The target is the sigma subunit of the eukaryotic AP-4 complex, an adaptor that sorts membrane proteins. The site addressed by the nanobody binder consists largely of loops, bordered by strand and helix residues.

Target sequence: MAIKYFLLVNIRGKTRLSQYYESIPFEERPAMESEIIRKCLSRTEIQCSFVEYKDYKVIYRKYATLFFIVGVDTTENELAILELIHNYVEILDSCFDNVIMFNLDKAHFILDEMVSNGDIVEISKQHILEFVNLLYKQE

Starting nanobody: QVQLQESGGGLVQAGGSLRLSCAVSGIPLEYLIVYWYRQAPGKQRELVAIIRDYLPNKYADSAKGRFTISRDNTKNTVYLQMDNLKPEDTAVYYCNAGDDEGEYWGQGTQVTVSS

Predicted starting complex, target first:
């Protein structure tokens, strides 16, 4: 299982979306998130980077006021994760106007189509957008 | 407190040019997705252009090839360069910006294109 978790955190350190693929105990998550958020946000001059944390890597990208933070196994290709984040951002940009955070359930849905059980399962923007359009045309 | 202030509107003859400015205060511009909208009398507000860091600018079909959105981070200002203006471009132009916590609008600047 390559991806451990995926977090969206704003510049003020507030978590806006979180998805865990490993069974991390709920009581341990706040301390872990605090430490990871502190490490990533302290590097604000870097548009994207990785940080070592315990026995795994944390890869992140900044997009406007949001940090996209992904915990991954040390064997994972950093470029593949950075590309996953970029694709996710482009899909969100295509689906939502300037109110991305108002549609957190839609953002969660799109992420679930791209990543399943810690594995990248869909990288095609066209396939994701087609699926999202089918779902949200019914609204 | 985030604030947006448009300027640069006015009266211009068809075929002319104007440059609109949207001055942003209260947050660095690189943290915002910035939009230009316009609203003609009796019509709904319509999107004109979008600028954001890291992705290509977007334009409405009516603006492509004639309008250019740009920004200057050192002045914390977004611009809309409008060339080859037509009477159909007559509207109040608004800048709009948002982040994950809120949405901000300017008060608008009038653009009037005469025949």
């Amino acid at each position: 299982m390559a991806i451990k978790y995926f977090l969206l955190v704003n510049i003020r350190g507030k978590t806006r979306l979180s998805q865990y693929y490993e069974s991390i105990p709920f009581e341990e998550r706040p301390a872990m998130e605090s430490e990871i958020i502190r490490k990533c946000l302290s590097r604000t001059e870097i548009q994207c980077s990785f940080v070592e944390y315990k026995d795994y890597k944390v890869i992140y990208r900044k997009y406007a006021t949001l940090f996209f933070i992904v915990g991954v196994d040390t064997t994972e290709n950093e470029l593949a994760i950075l590309e996953l984040i970029h694709n996710y951002v482009e899909i969100l940009d295509s689906c939502f106007d300037n109110v991305i955070m108002f549609n957190l359930d839609k953002a969660h849905f799109i992420l679930d189509e791209m990543v399943s059980n810690g594995d990248i399962v869909e990288i095609s923007k066209q396939h994701i957008l087609e699926f999202v359009n089918l779902l949200y045309k019914q609204e | 407190q985030v604030q947006l202030q448009e300027s640069g509107g006015g009266l211009v003859q068809a075929g002319g040019s104007l440059r609109l400015s949207c001055a942003v205060s209260g947050i660095p511009l690189e943290y915002l997705i910035v939009y230009w909208y316009r609203q003609a009398p009796g019509k709904q507000r319509e999107l004109v252009a979008i600028i954001r860091d890291y992705l290509p600018n977007k334009y409405a079909d009516s603006a492509k090839g004639r309008f250019t959105i740009s920004r200057d981070n050192t002045k914390n200002t977004v611009y809309l360069q409008m060339d080859n203006l037509k009477p159909e471009d007559t509207a109040v132009y608004y800048c709009n910006a948002g982040d994950d916590e809120g949405e901000y609008w300017g008060q608008g600047t009038q653009v009037t294109v005469s025949s």

All structures and all gains or losses in binding described here come from computation, and none has been checked by experiment. Residues are numbered sequentially along each chain, without an antibody scheme, and mutations always belong to the binder.

In the starting model, the binder's CDR1 lies against target I11, K62, Y63 and T65 and reaches D97 and N98. In CDR2, R52 and K58 form salt bridges with target D93, while Y54 and L55 rest on target Y63 and the helix bearing V89. In CDR3, D100 and E101 pair with target R16 and R12, respectively. This design is the first incumbent, the best so far, from which each mutant is made and against which it is judged.

L29V/G102D comes out about level in the prediction. Position 29 makes no lasting contact with either side chain, and the new D102 only grazes target R12. Binder E101 gains a salt bridge to target K14, but CDR1 loses contacts with target Y63, T65 and N98, so the changes may cancel. The incumbent stays.

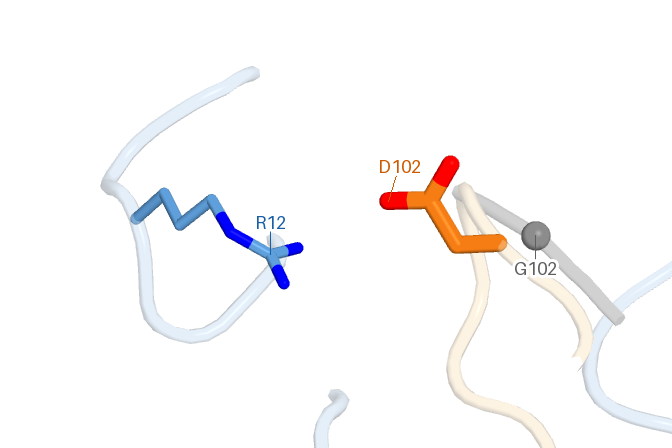
G102D is shown near target R12, with the old side chain gray, the new one orange and the target blue. Each close-up shows one of several predicted models, with close polar atoms joined by dashes; only those that persist from model to model count as bonds in the text.

I33L/D53T falls behind in the prediction. Binder I33 had rested on target Y63, while D53 only brushed target Q47. The mutant cannot be placed reliably on the target, so its contacts offer no explanation.

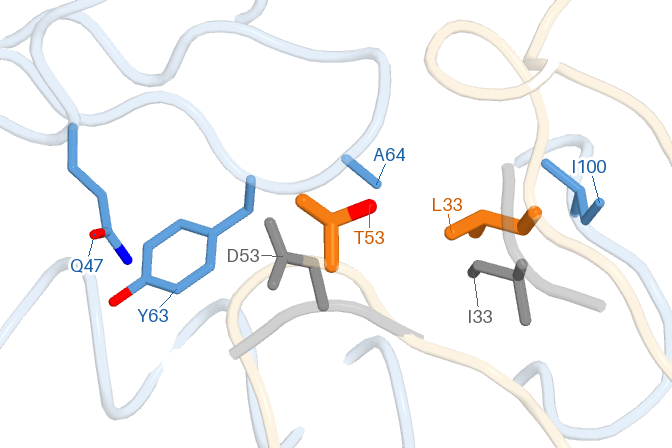
I33L/D53T is shown with target Q47, Y63, A64 and I100.

R52Y/D100E comes out far behind, with no dependable model of the complex. Tyrosine lacks the charge that paired binder R52 with target D93. Glutamate keeps the charge of D100, but its extra length may disturb the hydrogen bonds to target N10, R16 and T65. Either mutation could be responsible.

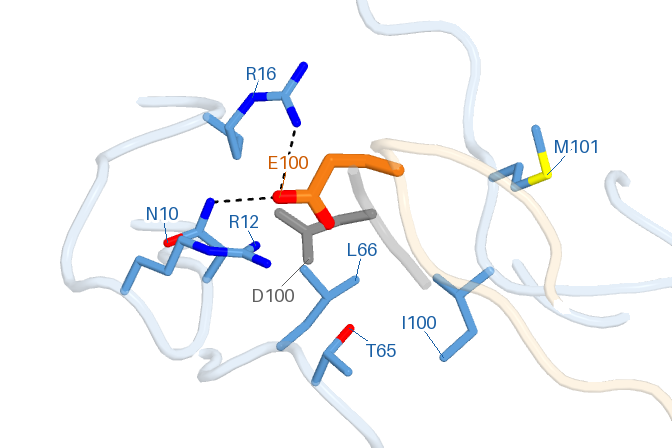
D100E is shown among target residues including N10, R16, T65 and L66.

The prediction puts I33V/R52N behind the incumbent and leaves its placement uncertain. Valine shortens the side chain that met target Y63, and neutral asparagine cannot form a salt bridge with target D93. Both are plausible costs.

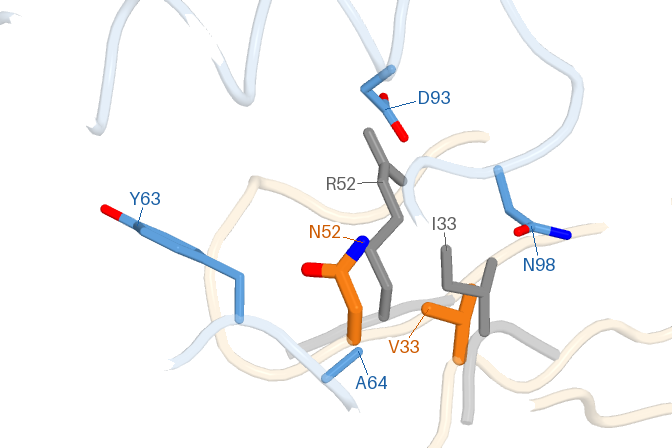
I33V/R52N is shown with target Y63, A64, D93 and N98.

R52L/E101L also comes out behind, without a reliable pose. Leucines replace the charged partners of target D93 and R12, and leucine cannot repeat the hydrogen bond from E101 to target N10. Hydrocarbon may be a poor match for these polar patches.

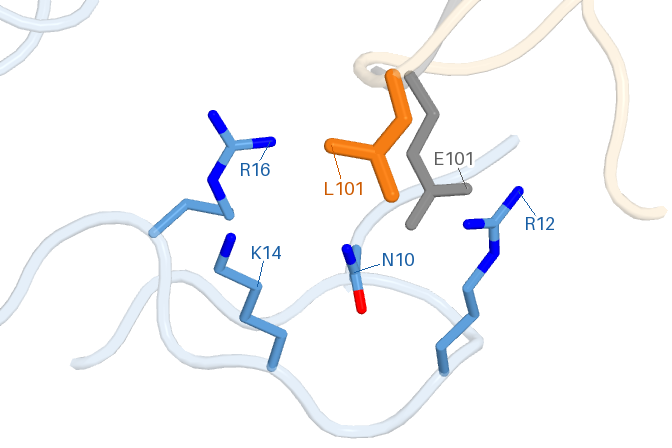
E101L is shown with target N10, R12, K14 and R16.

Y35T/D100L finishes roughly even and is not kept. The short T35 gives up the tyrosine's contacts with target D97 and N98. The binder shifts, and L100 lies against target L66 and F102 in place of the aspartate's polar network. This hydrophobic contact may offset the losses, suggesting that position 100 has more than one way to engage the target.

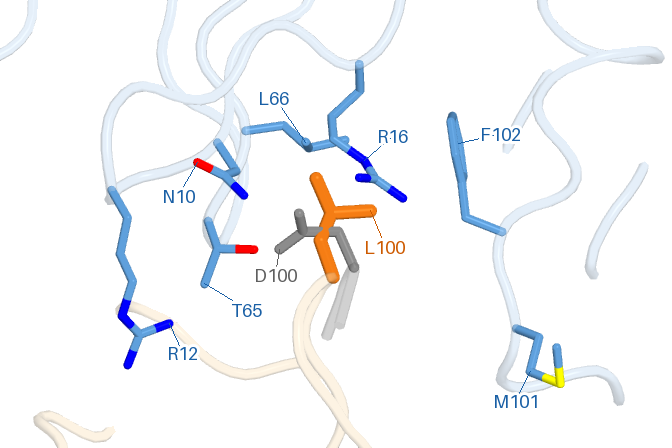
D100L is shown among target residues including N10, R16, L66 and F102.

L32Y/K58R comes out ahead in the prediction and becomes the incumbent. Where L32 had no persistent contact, Y32 rests on target T65. R58 keeps the salt bridge to target D93 and adds one to D97, plausibly because its broad guanidinium group can span both carboxylates. Binder Y31 trades its side-chain packing for a backbone hydrogen bond with target T65, and I33 leaves target Y63. The credit belongs to the pair.

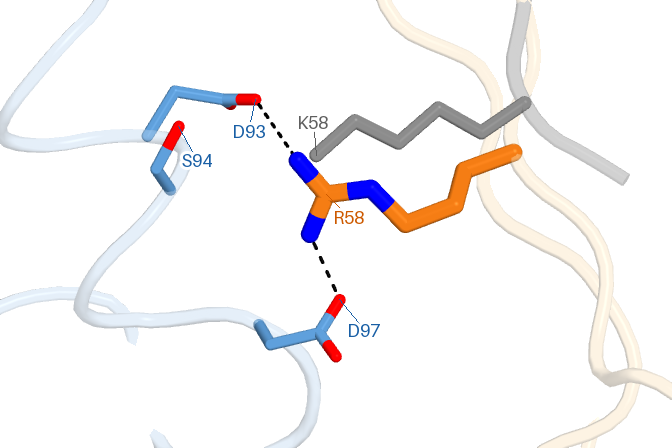
K58R is shown with target D93, S94 and D97.

G98Y/D100E lands far behind the new incumbent, and its pose is unresolved. Binder G98 had no stable contact, but an aromatic ring there could crowd or reshape CDR3. Lengthening D100 may again upset its fit with target N10 and R16.

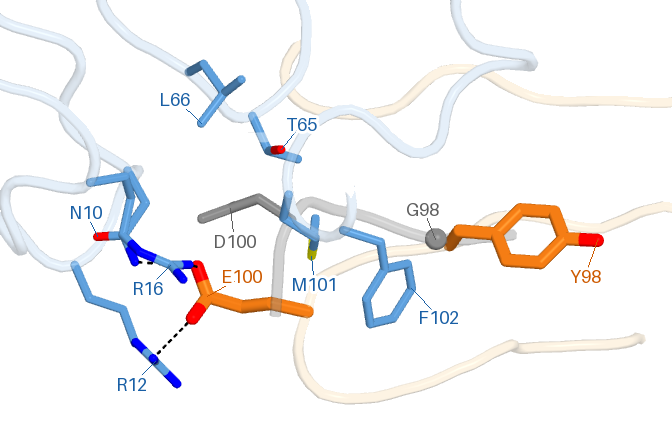
G98Y/D100E is shown among target residues including N10, R16, T65 and L66.

With I33R/Y104H, the design comes out behind. Neither original residue holds a steady contact in the incumbent. R33 merely skims target D97, N98 and V99, and H104 remains unengaged. A charge without a firm partner may be costly, although the contacts do not settle the cause.

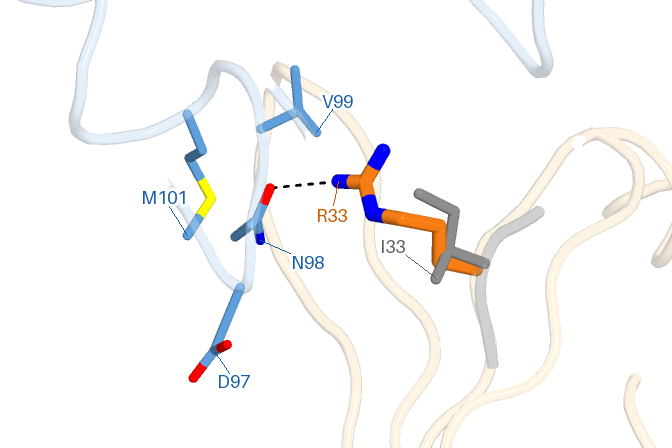
I33R is shown with target D97, N98, V99 and M101.

Y32S/E101S drops far behind in the prediction and yields no trustworthy pose. It removes both the ring that lay on target T65 and the carboxylate that bridged target R12 and K14. Serine, small and neutral, probably fills neither role.

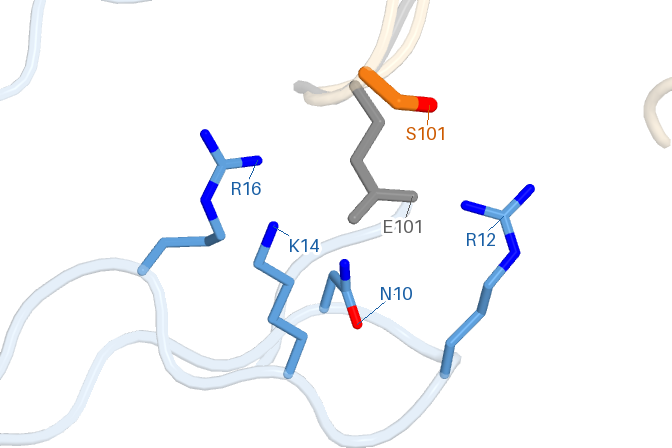
E101S is shown with target N10, R12, K14 and R16.

I33L/G98F likewise comes out far behind, its placement uncertain. Neither position was steadily touching the target, so lost contacts do not explain the result. Altered branching at 33 or aromatic bulk at 98 may distort the loops.

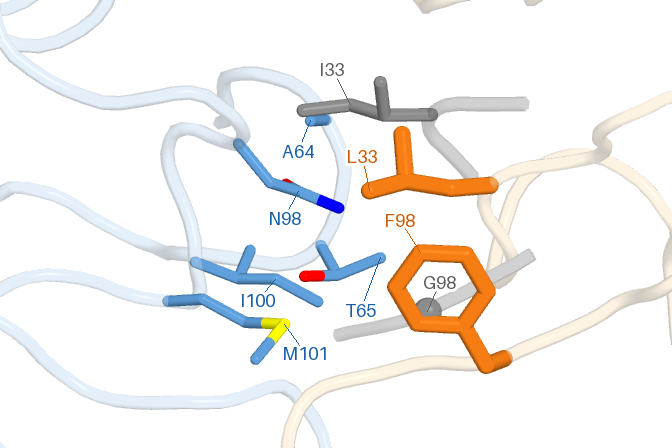
I33L/G98F is shown with target A64, T65, N98, I100 and M101.

Y54T/L55V trails the incumbent. Binder Y54 had covered target Y63 and V89, and L55 had leaned on target E90 and D93, whereas the smaller replacements make only glancing contact. Binder Y31 and Y32 also lose their hold on target T65. New contacts, including a salt bridge from binder D53 to target K62, apparently do not compensate.

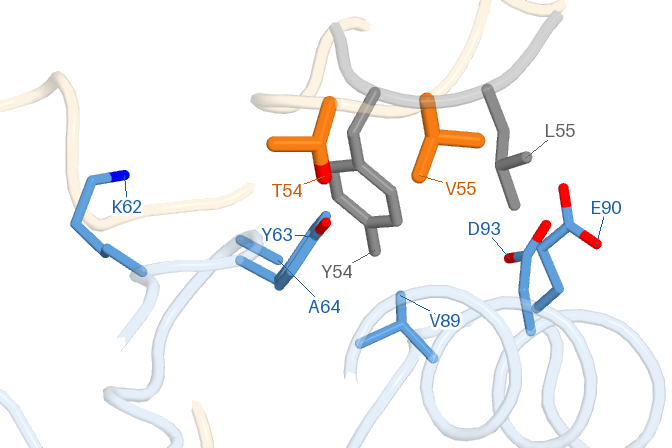
Y54T/L55V is shown among target residues including Y63, V89, E90 and D93.

G98E/D99E is about level in the prediction, leaving the incumbent in place. E99 preserves the aspartate's contacts with target R12 and T65 and also reaches I11, while E98 only brushes T65. As the binder shifts, CDR1 gains packing on target I11 and loses contacts with T65, seemingly an even exchange. Position 98 can therefore accept a side chain, at least in this combination.

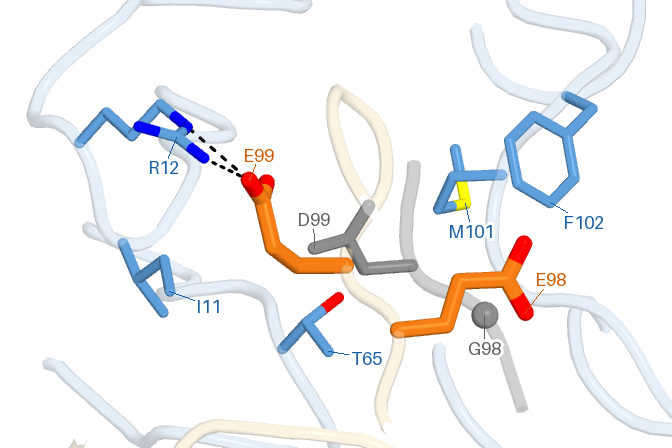
G98E/D99E is shown with target I11, R12, T65, M101 and F102.

Y31L/Y54G comes out far ahead in the prediction and takes over as incumbent. The binder settles into a different pose, with L31 and Y32 both against target I11, a good hydrophobic match. Binder I33 now meets target T65, and R52 meets target A64. G54 scarcely touches target Y63, but binder L55 moves from target E90 and D93 onto Y63 and V89, the surface Y54 had covered. Removing the rings may permit this reseating, though neither mutation is tested alone.

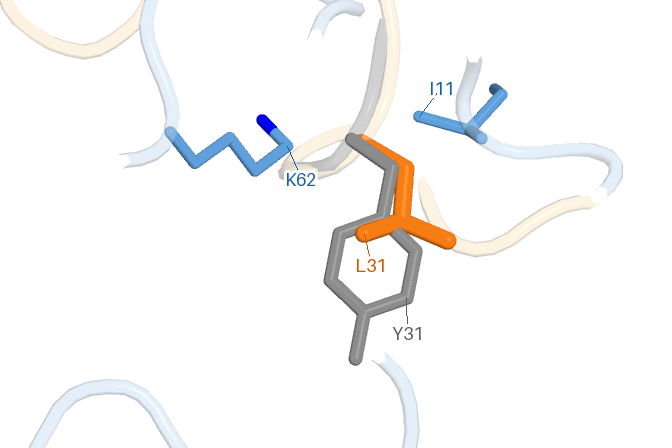
Y31L is shown with target I11 and K62, the old binder superimposed on the new pose.

D53Y/D99N falls far behind this incumbent. Y53 retains the backbone hydrogen bond to target A64 but only rests against K62, where aspartate formed a salt bridge. N99 still touches target T65 but loses I11 and the salt bridge to R12. The loss of charge pairing is a likely cause.

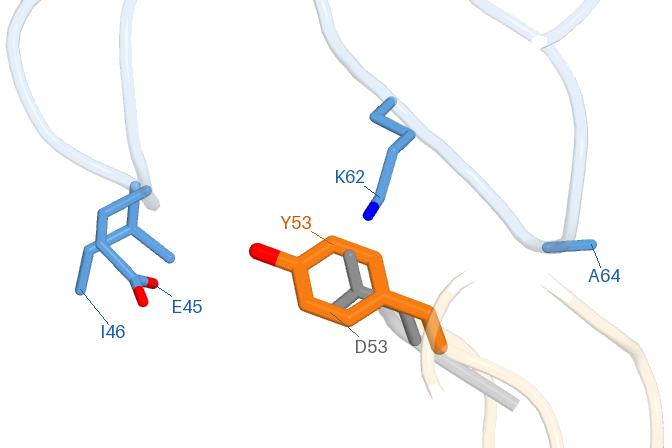
D53Y is shown with target E45, I46, K62 and A64.

The prediction places G54A/D100N far behind. A54 gains packing against target Y63. N100 keeps the hydrogen bond to target N10 but loses its packing and the salt bridge to R16, and binder E101 loses its bridge to target R12. The missing charge probably matters, although the added methyl group could also strain CDR2.

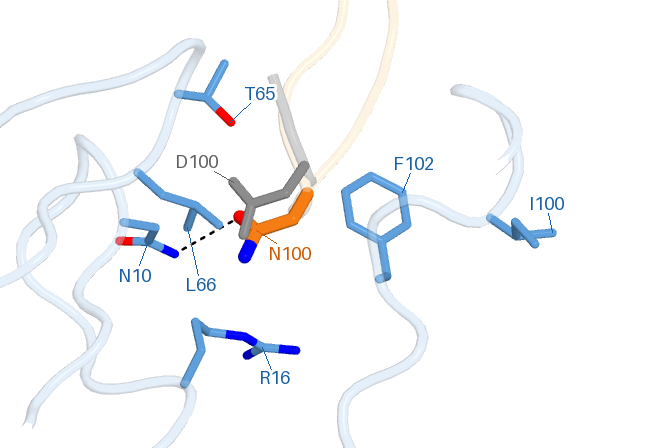
D100N is shown among target residues including N10, R16, T65 and L66.

Y32L/I33V comes out far behind. Binder Y32 had rested on target I11, and I33 on target A64, T65 and I100, whereas the smaller residues only skim the A64 and T65 loop. Binder D99 also leaves target I11, and R58 loses its hydrogen bond to the backbone of target D97. Hydrophobicity without enough bulk appears insufficient here.

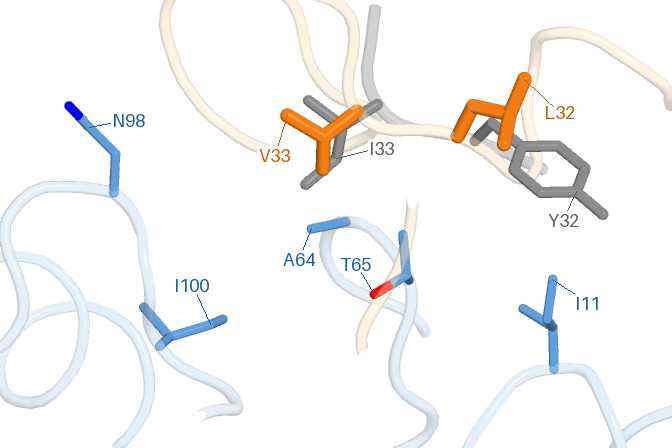
Y32L/I33V is shown with target I11, A64, T65, N98 and I100.

The best design overall carries Y31L/L32Y/Y54G/K58R. It comes out far ahead of the starting nanobody in the prediction, and its interface is modelled with confidence.

Final nanobody: QVQLQESGGGLVQAGGSLRLSCAVSGIPLELYIVYWYRQAPGKQRELVAIIRDGLPNRYADSAKGRFTISRDNTKNTVYLQMDNLKPEDTAVYYCNAGDDEGEYWGQGTQVTVSS

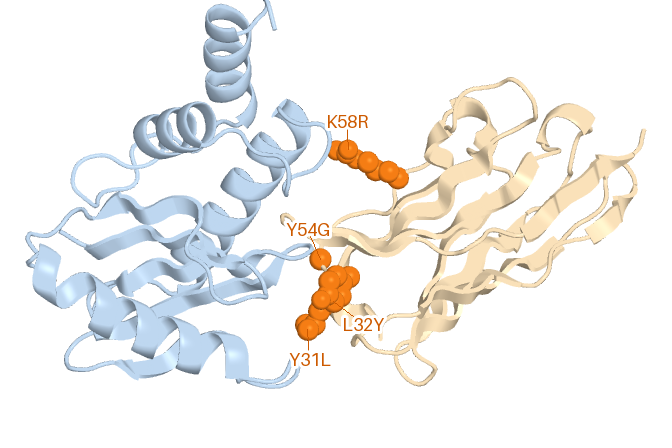
The final complex is shown with the target pale blue, the binder pale orange and the side chains that differ from the start as orange spheres.

Against this target, the predictions favor a binder that combines well-fitted hydrophobic contacts with complementary charges. Leucine at 31 and tyrosine at 32 cover target I11, isoleucine at 33 fits against target A64, T65 and I100, and leucine at 55, beside a glycine at 54, covers target Y63 and V89. Tyrosine at 35 adds a hydrogen bond to target N98. Arginines at 52 and 58 suit the acidic patch around target D93 and D97. The target's basic residues call for acids: binder D53 for K62, D99 for R12, D100 for R16, and E101 for R12 and K14.

The predictions generally disfavor neutralizing those charges, the exception being leucine at 100, which finds hydrophobic partners without a net gain. They also argue against shrinking binder residues 32 and 33, placing an aromatic ring at 98, or lengthening D100 to glutamate. Because every mutation was made as part of a pair, each of these single-position preferences remains an inference.